Single and paired replacements in a minibinder against a bacterial dienelactone hydrolase

Target sequence: MKFDRFFIPSREAGVQLEIAAASPQHDGPYPTIIFNHGSTGIGRNKSLYRRTISPAVVANYFTNRGWMILFPQRRGRGKSGGIYGEGLAQDGSGYSCDVDIAIAGFERAIEDVDAVVDHLRERPDVDQSQLAIAGVSRGGILAIAYAGMRPNTFKGAINFNGGWLGRACPSHEIVNPNLFERGASAGIATLWLHGSYDQYYRIGHCRKNFERFTAAGGQGKFVSAPMGHALMFKPALWKNHIDQYLDSL

Starting binder, 65 residues: MTILEYMKKRLSPKAYDEFLDFYILFEPDDLPDDEDQVYYKLTKDGIIEVFTNGGKVIGSLKVKK

This is the structural model for those sequences.
Amino acid sequence: MKFDRFFIPSREAGVQLEIAAASPQHDGPYPTIIFNHGSTGIGRNKSLYRRTISPAVVANYFTNRGWMILFPQRRGRGKSGGIYGEGLAQDGSGYSCDVDIAIAGFERAIEDVDAVVDHLRERPDVDQSQLAIAGVSRGGILAIAYAGMRPNTFKGAINFNGGWLGRACPSHEIVNPNLFERGASAGIATLWLHGSYDQYYRIGHCRKNFERFTAAGGQGKFVSAPMGHALMFKPALWKNHIDQYLDSL
Amino acid sequence: MTILEYMKKRLSPKAYDEFLDFYILFEPDDLPDDEDQVYYKLTKDGIIEVFTNGGKVIGSLKVKK
């Protein structure tokens, strides 16, 4: 696979986003997937949130399927500009359990994905008829919700272990299903991949999120596998599901 | 010694870089239950395992040393 790294303008004036990218060895244009990163601990460890996240396991999978994959770094993450602040408490204690603060952080993440889509629409090496969005953890719920909030953008959406607030926040029972429901109007089938042993987003909560999503008109398939929050690092448990999903697009 | 310091000393720079992508997935907000706390093990074969107090393996990563 071929690697690239570049910067794009964000929707915040004077702030750029770092993009890490991987493409197949053959020439484009490529079917293209945006892969969204998750959170980091309580959001305070600079050595972690300033790390560029572009996991080789998914880069290898998608490029072997003939897809280009982009790993946008949201504001304050990786080498992107701006201040990291996706729902942080004012007192510096970490991610807030306050519903309004959590949703404001999510809306900020949506704007960063908008900037990536703006960039994709200008690339001659992107097959504009074959766009997909995916992510892990916070990036997973972001991908599903984005597809419905900006309909007619993506033909596919893939969720790895998705959620916005962890279960240390009682409000996760309100916030997570409400955010997933924003994806219900996407008009596309979605793929949900969850670890049965995930201790951050327990499988029962994830099933309820999917049930709320489908009750609101969302389409897709819920797959559970015998793994924890790091299901993404075990392709043997998800490869055949994503193969079938991509073939159906 | 932190798990990051431990792994940095034992893994090649490339393997440590792969470990950090994996490690970040286990750095979400505090979990309220002691049974959900995670522990790391590095085997001689270069397998990193993440498990809970109950011994359930909830993640694994093979790295080249």

The site on the hydrolase consists mostly of loops. The binder's second helix lies against target L48, R51, V136, A230 and F233. The acidic loop that follows runs past target G41 and Y200 to R167 and R202, and the binder's third strand meets the target around G228. Every structure and every effect on binding described here is predicted by computation, and none is measured. Each mutant is compared with the parent sequence, meaning the best design up to that point, and all replacements are in the binder.

The mutant F22->M is expected to be a stronger binder and becomes the parent sequence. In the second helix, methionine touches target A230 and F233 just as phenylalanine does. Elsewhere, binder I58 gains contact with target G228 and a backbone hydrogen bond with A230, while binder P32 leaves target A168. A slimmer, flexible hydrophobic side chain may fill this space while letting the strand settle closer.

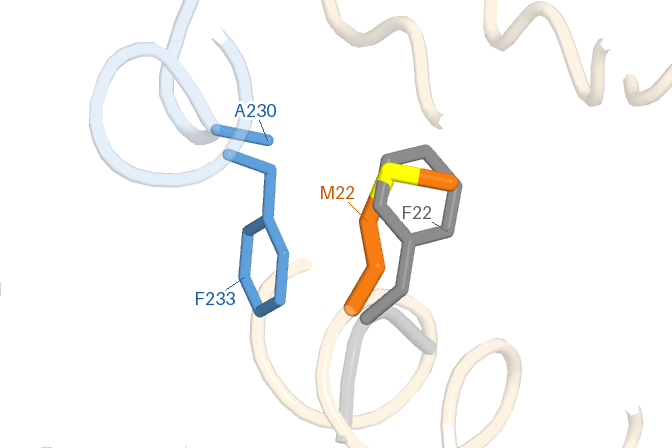
F22->M beside target A230 and F233, with the old side chain gray, the new one orange and target residues blue. In every panel, a dashed line is a polar contact in that particular model; the text goes by what most predictions agree on, which may be fewer bonds.

E27->S leaves predicted affinity about the same and is not kept. This loop glutamate touches target L48 and forms a backbone hydrogen bond with G41. Serine stays against G41 without that bond, and its backbone takes over the hydrogen bond to target Y200 from binder F26. Binder D30 also reaches Y200, so the loop seems to trade one set of contacts for a comparable one.

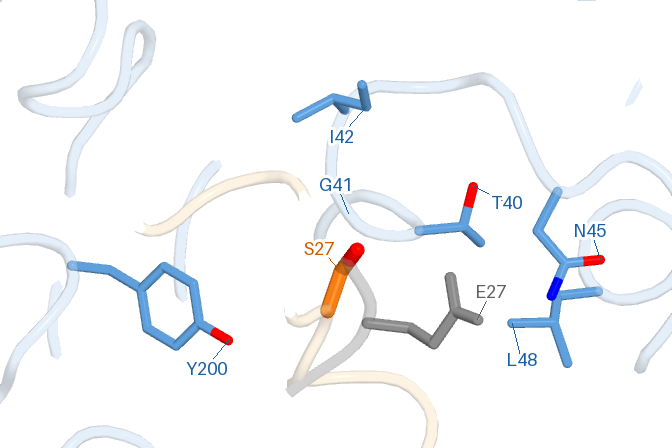
E27->S with target G41, L48 and Y200.

Together, E27->D and P28->V bring a large predicted loss. In the parent sequence, E27 meets target G41 and L48, and P28 rests against G41 and I42, but the mutant cannot be placed reliably on the target. Losing the proline may change the loop's shape, although the two replacements cannot be separated.

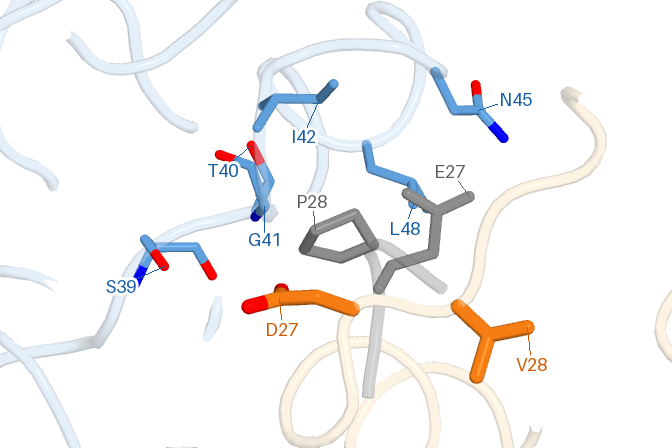
E27->D and P28->V, overlaid on the parent's pose, near target G41, I42 and L48.

With D29->Y, the modelled interaction gets much weaker, and no dependable binding mode emerges. This loop aspartate has no stable contact with the target, so lost contacts do not explain the result. An aromatic ring may crowd the site or disturb the loop's conformation.

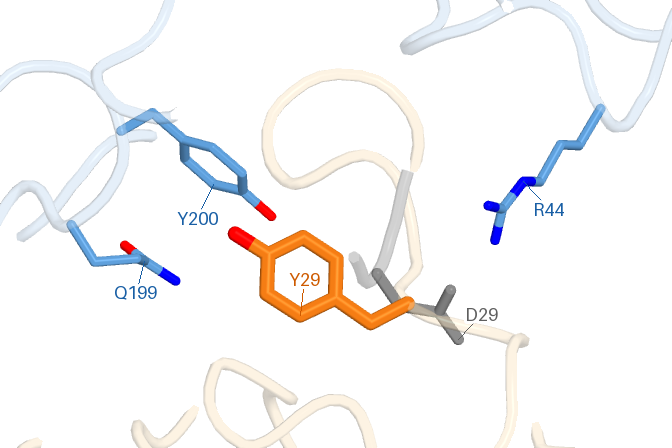
D29->Y, overlaid on the parent's pose, near target R44, Q199 and Y200.

M22->G is expected to reduce affinity sharply, and the position of the binder becomes uncertain. Glycine has no side chain to cover target A230 and F233, and it also tends to destabilize helices. Either effect could explain why methionine and phenylalanine both do better here.

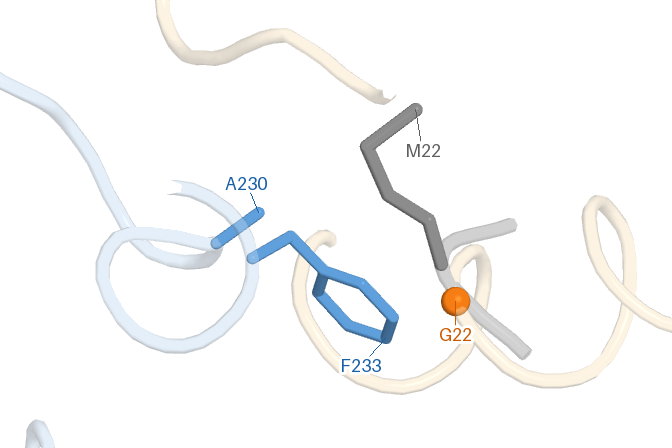
M22->G, overlaid on the parent's pose, beside target A230 and F233.

The double mutant L20->Q, E27->F ranks about level with the parent sequence, which is retained. In the helix, glutamine keeps the leucine's contact with target R51 and adds a hydrogen bond to it. Phenylalanine touches target G41 and L48 and, like serine, gives up the backbone bond with G41 while taking over the one to Y200 from binder F26. Binder D30 gains contacts with target G41, I42 and Y200. The added contacts yield no net benefit, and position 27 appears not to need its charge.

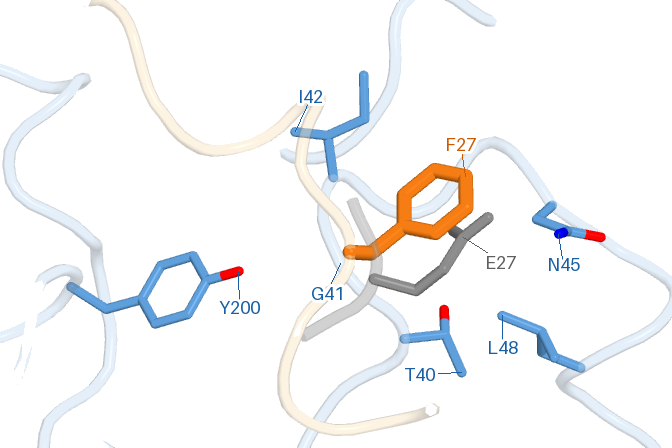
E27->F with target G41, L48 and Y200.

P28->R is expected to be a much weaker binder. The proline's contacts with target G41 and I42 disappear, the arginine finds no lasting partner, and the binder docks differently. In this sequence the loop may depend on proline's rigidity, or it may lack room for the broad guanidinium group.

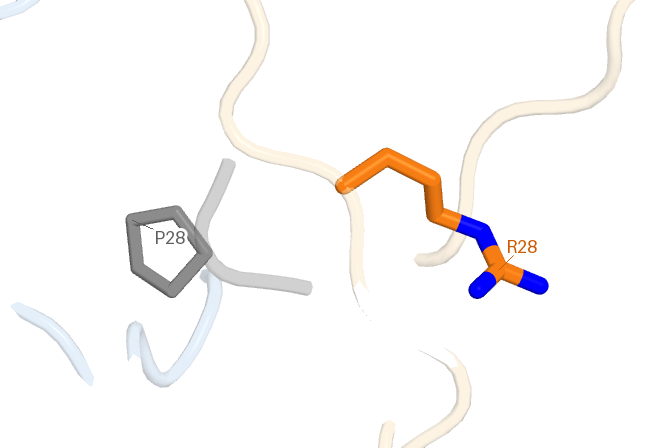
P28->R, with the parent binder overlaid on the mutant's pose and no target residue close enough to draw.

A large predicted loss follows D21->W. This helix aspartate forms a salt bridge with target R51 and touches F233. Tryptophan keeps F233 and reaches I53 and P55, but gives up the salt bridge, and the binder shifts. Hydrogen bonds from the backbones of binder D17, F26 and E27 to target R51, Y200 and G41, respectively, are lost as well. The extra hydrophobic contact apparently cannot replace a charge pair that helps position the helix.

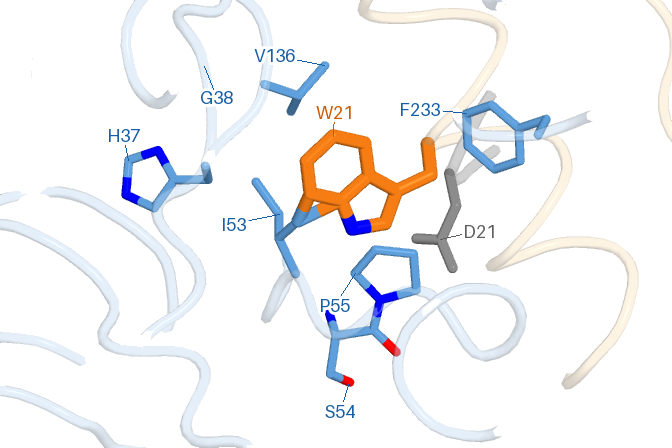
D21->W among target I53, P55 and F233.

Combining I24->A with P28->K is expected to enhance affinity, and both replacements enter the parent sequence. In the helix, alanine keeps the isoleucine's contact with target T40 but not those with L48 and I53. Lysine trades the proline's contacts with target G41 and I42 for Y200, Y201 and H229, and forms a hydrogen bond to Y201. Binder I58 loses its backbone bond with target G228. Lysine suits such a pocket, since its hydrocarbon stem can lie along aromatic rings while its amine donates a hydrogen bond. The smaller alanine may make room for it, which could explain the contrast with arginine, but neither replacement is tested alone.

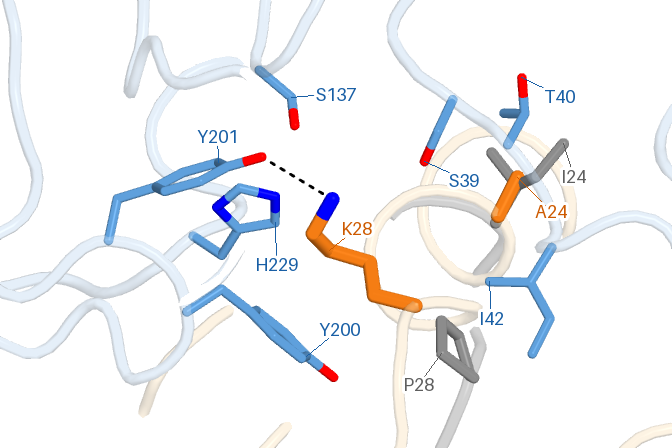
I24->A and P28->K with target T40, Y200, Y201 and H229.

The mutant Y23->R ranks far lower. The helix tyrosine lies against target L48, which arginine only grazes. Binder K28 loses contact with target Y201 and H229, and binder L31 with R167, although binder I58 regains its bond with G228. A flat ring probably covers the leucine better than a charged chain does, and so helps steady the loop beyond it.

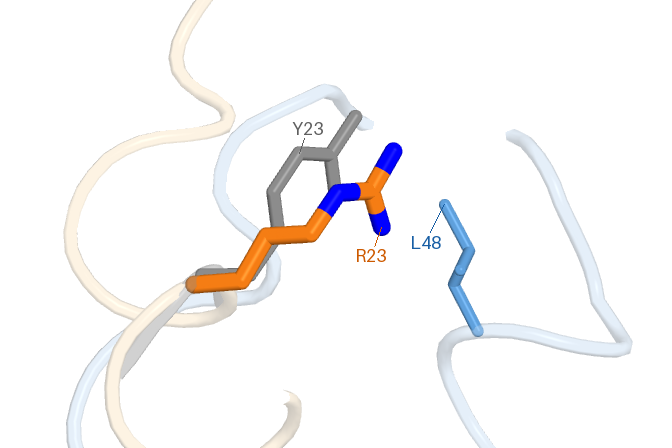
Y23->R beside target L48.

L25->F makes the modelled interaction much weaker. Phenylalanine keeps the leucine's contacts with target V136, A230 and F233 and adds H229. However, binder K28 loses contact with target Y201 and H229, and binder L31 leaves R167. The ring is hydrophobic enough for this patch but seems too large, displacing the lysine next to it.

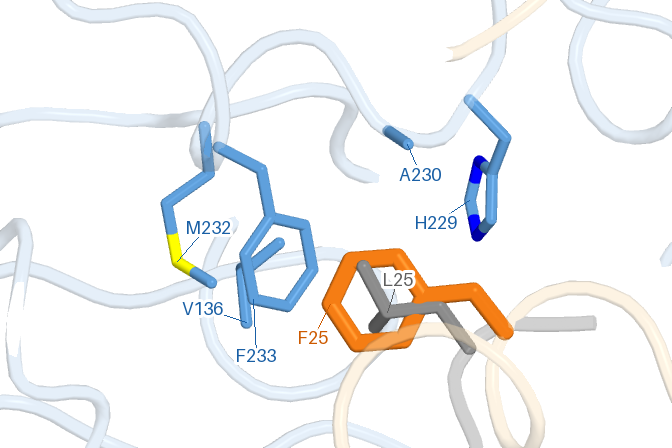
L25->F among target V136, H229, A230 and F233.

The pair D21->M and K56->L is expected to reduce affinity greatly. Methionine touches target I53, S54 and P55 instead of R51 and F233, and leucine loses the loop lysine's contact with target Y197. Binder K28 detaches from target Y201 and binder E27 from L48, while binder D30 and I58 gain backbone bonds with target A168 and G228. The missing R51 salt bridge is shared with D21->W and is a plausible cause, though K56->L may contribute.

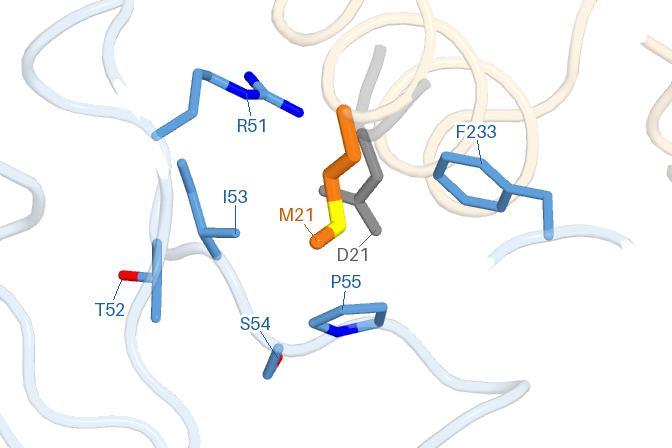
D21->M near target R51, I53, S54 and P55.

Predicted affinity is essentially unchanged by D36->H, which is not carried forward. The loop aspartate forms salt bridges with target R167 and R202 and touches Q199, whereas histidine makes no persistent contact. Binder E35 steps in to pair with the same arginines. This suggests that they need nearby negative charge, which a neighboring residue can supply.

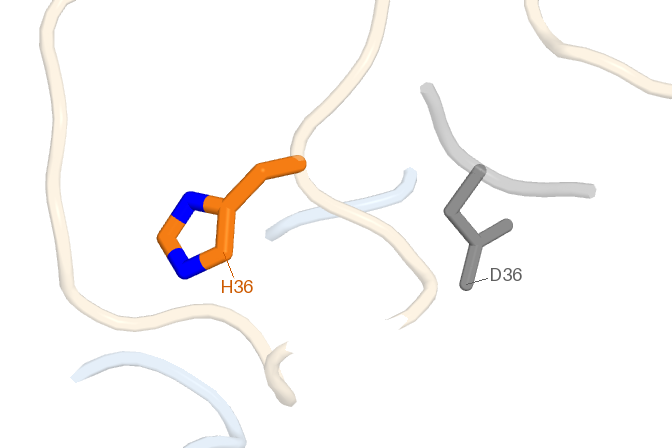
D36->H, with the parent binder overlaid on the mutant's pose and no target residue close enough to draw.

The mutant carrying K28->M and L31->Q is expected to be a weaker binder. Methionine still touches target Y200, but loses H229 and the contact and hydrogen bond with Y201. Glutamine keeps none of the loop leucine's contacts with target R167, Q199 and Y200. Binder D21 and D29 newly touch target P55 and I42. Removing either the amine or the hydrophobic cover could account for the loss.

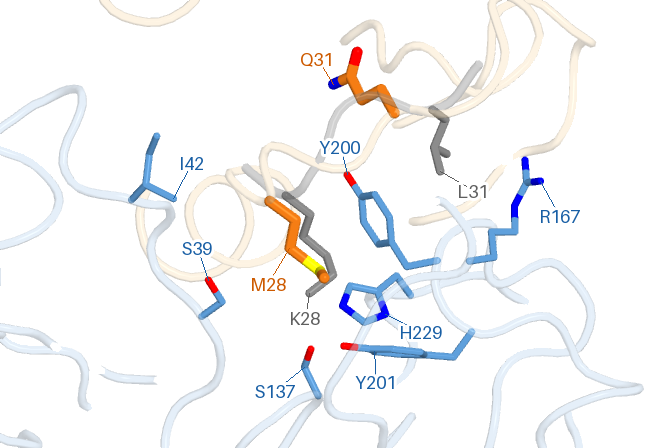
K28->M and L31->Q with target R167, Y200, Y201 and H229.

L25->S with D30->Q gives a large predicted loss and no trustworthy model of the complex. Serine is too small and polar to fill the leucine's place against target V136, A230 and F233, while the loop residue D30 only brushes target R44 and A168. Position 25 is therefore the likelier cause, although the pair does not isolate it.

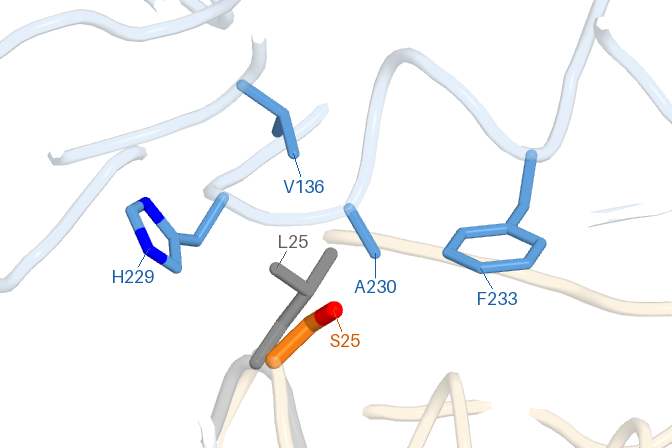
L25->S, overlaid on the parent's pose, near target V136, A230 and F233.

I58->N ranks much lower, with no well-defined placement on the target. In the third strand, isoleucine lies against target Y197 and G228 while its backbone forms hydrogen bonds with H229 and A230. Asparagine is polar and less inclined to form strands, so it may undermine both the side-chain fit and the backbone pairing.

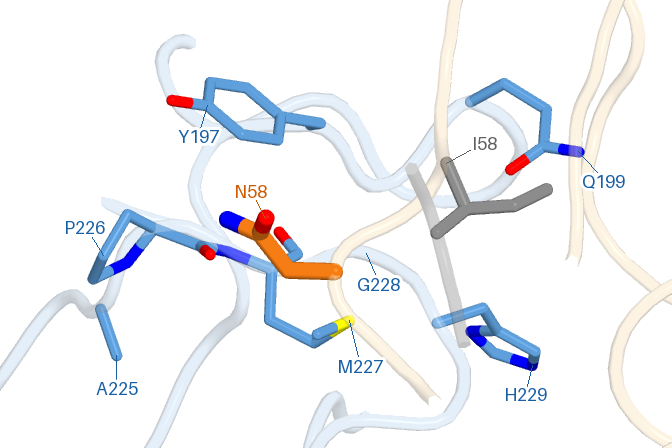
I58->N, overlaid on the parent's pose, near target Y197, G228 and H229.

D29->W is expected to be a far weaker binder, and its docking is unresolved. The aspartate makes only glancing contact with target I42, Y95, A168 and Y200. As with tyrosine, the contacts offer little explanation, but the two results suggest that this loop position needs its small size or its charge.

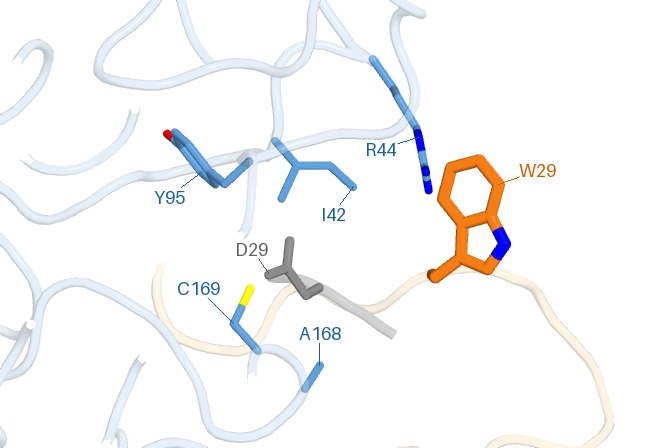
D29->W, overlaid on the parent's pose, near target I42, Y95 and A168.

The modelled interaction gets weaker with D33->E. The loop aspartate pairs with target R167 and R202, whereas glutamate pairs only with R167. Binder K28 loses its hydrogen bond to target Y201 and its contact with H229, and binder L31 leaves R167, while binder D21 gains target P55. Because the charge is unchanged, the extra methylene probably misplaces the carboxylate and shifts the loop.

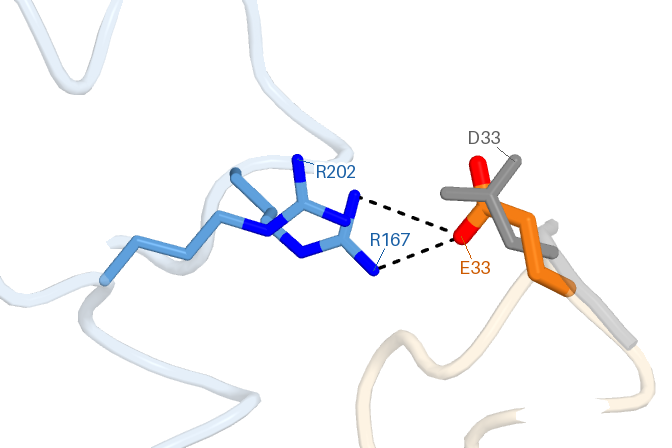
D33->E with target R167 and R202.

The best design overall carries F22->M, I24->A and P28->K. It ranks far higher than the starting binder, and its interface is predicted with confidence.

Final sequence: MTILEYMKKRLSPKAYDEFLDMYALFEKDDLPDDEDQVYYKLTKDGIIEVFTNGGKVIGSLKVKK

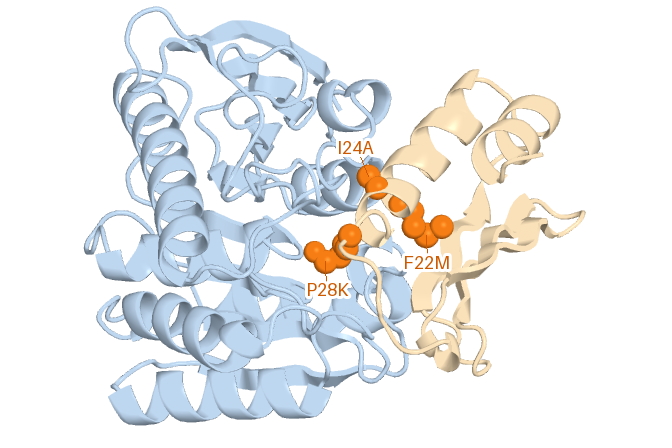
The whole final complex, with the target pale blue, the binder pale orange and side chains that differ from the start as orange spheres.

The predictions favor a binder whose hydrophobic side chains are closely matched in size to the site. These are methionine at 22 against target A230 and F233, leucine at 25 against the same patch and V136, tyrosine at 23 over target L48, and isoleucine at 58, where the strand pairs with the target backbone. They also favor aspartate at 21 for target R51, and aspartate at 33 for target R167 and R202 with another acid nearby. Lysine at 28, reaching target Y200, Y201 and H229, is favored in combination with alanine at 24, and leucine at 31 is probably worth keeping. Positions 27 and 36, and apparently 20, tolerate some change. The replacements to avoid, by these predictions, are glycine at 22, a larger or polar residue at 25, arginine at 23 or 28, asparagine at 58, aromatic rings at 29, a longer acid at 33 and hydrophobic residues at 21.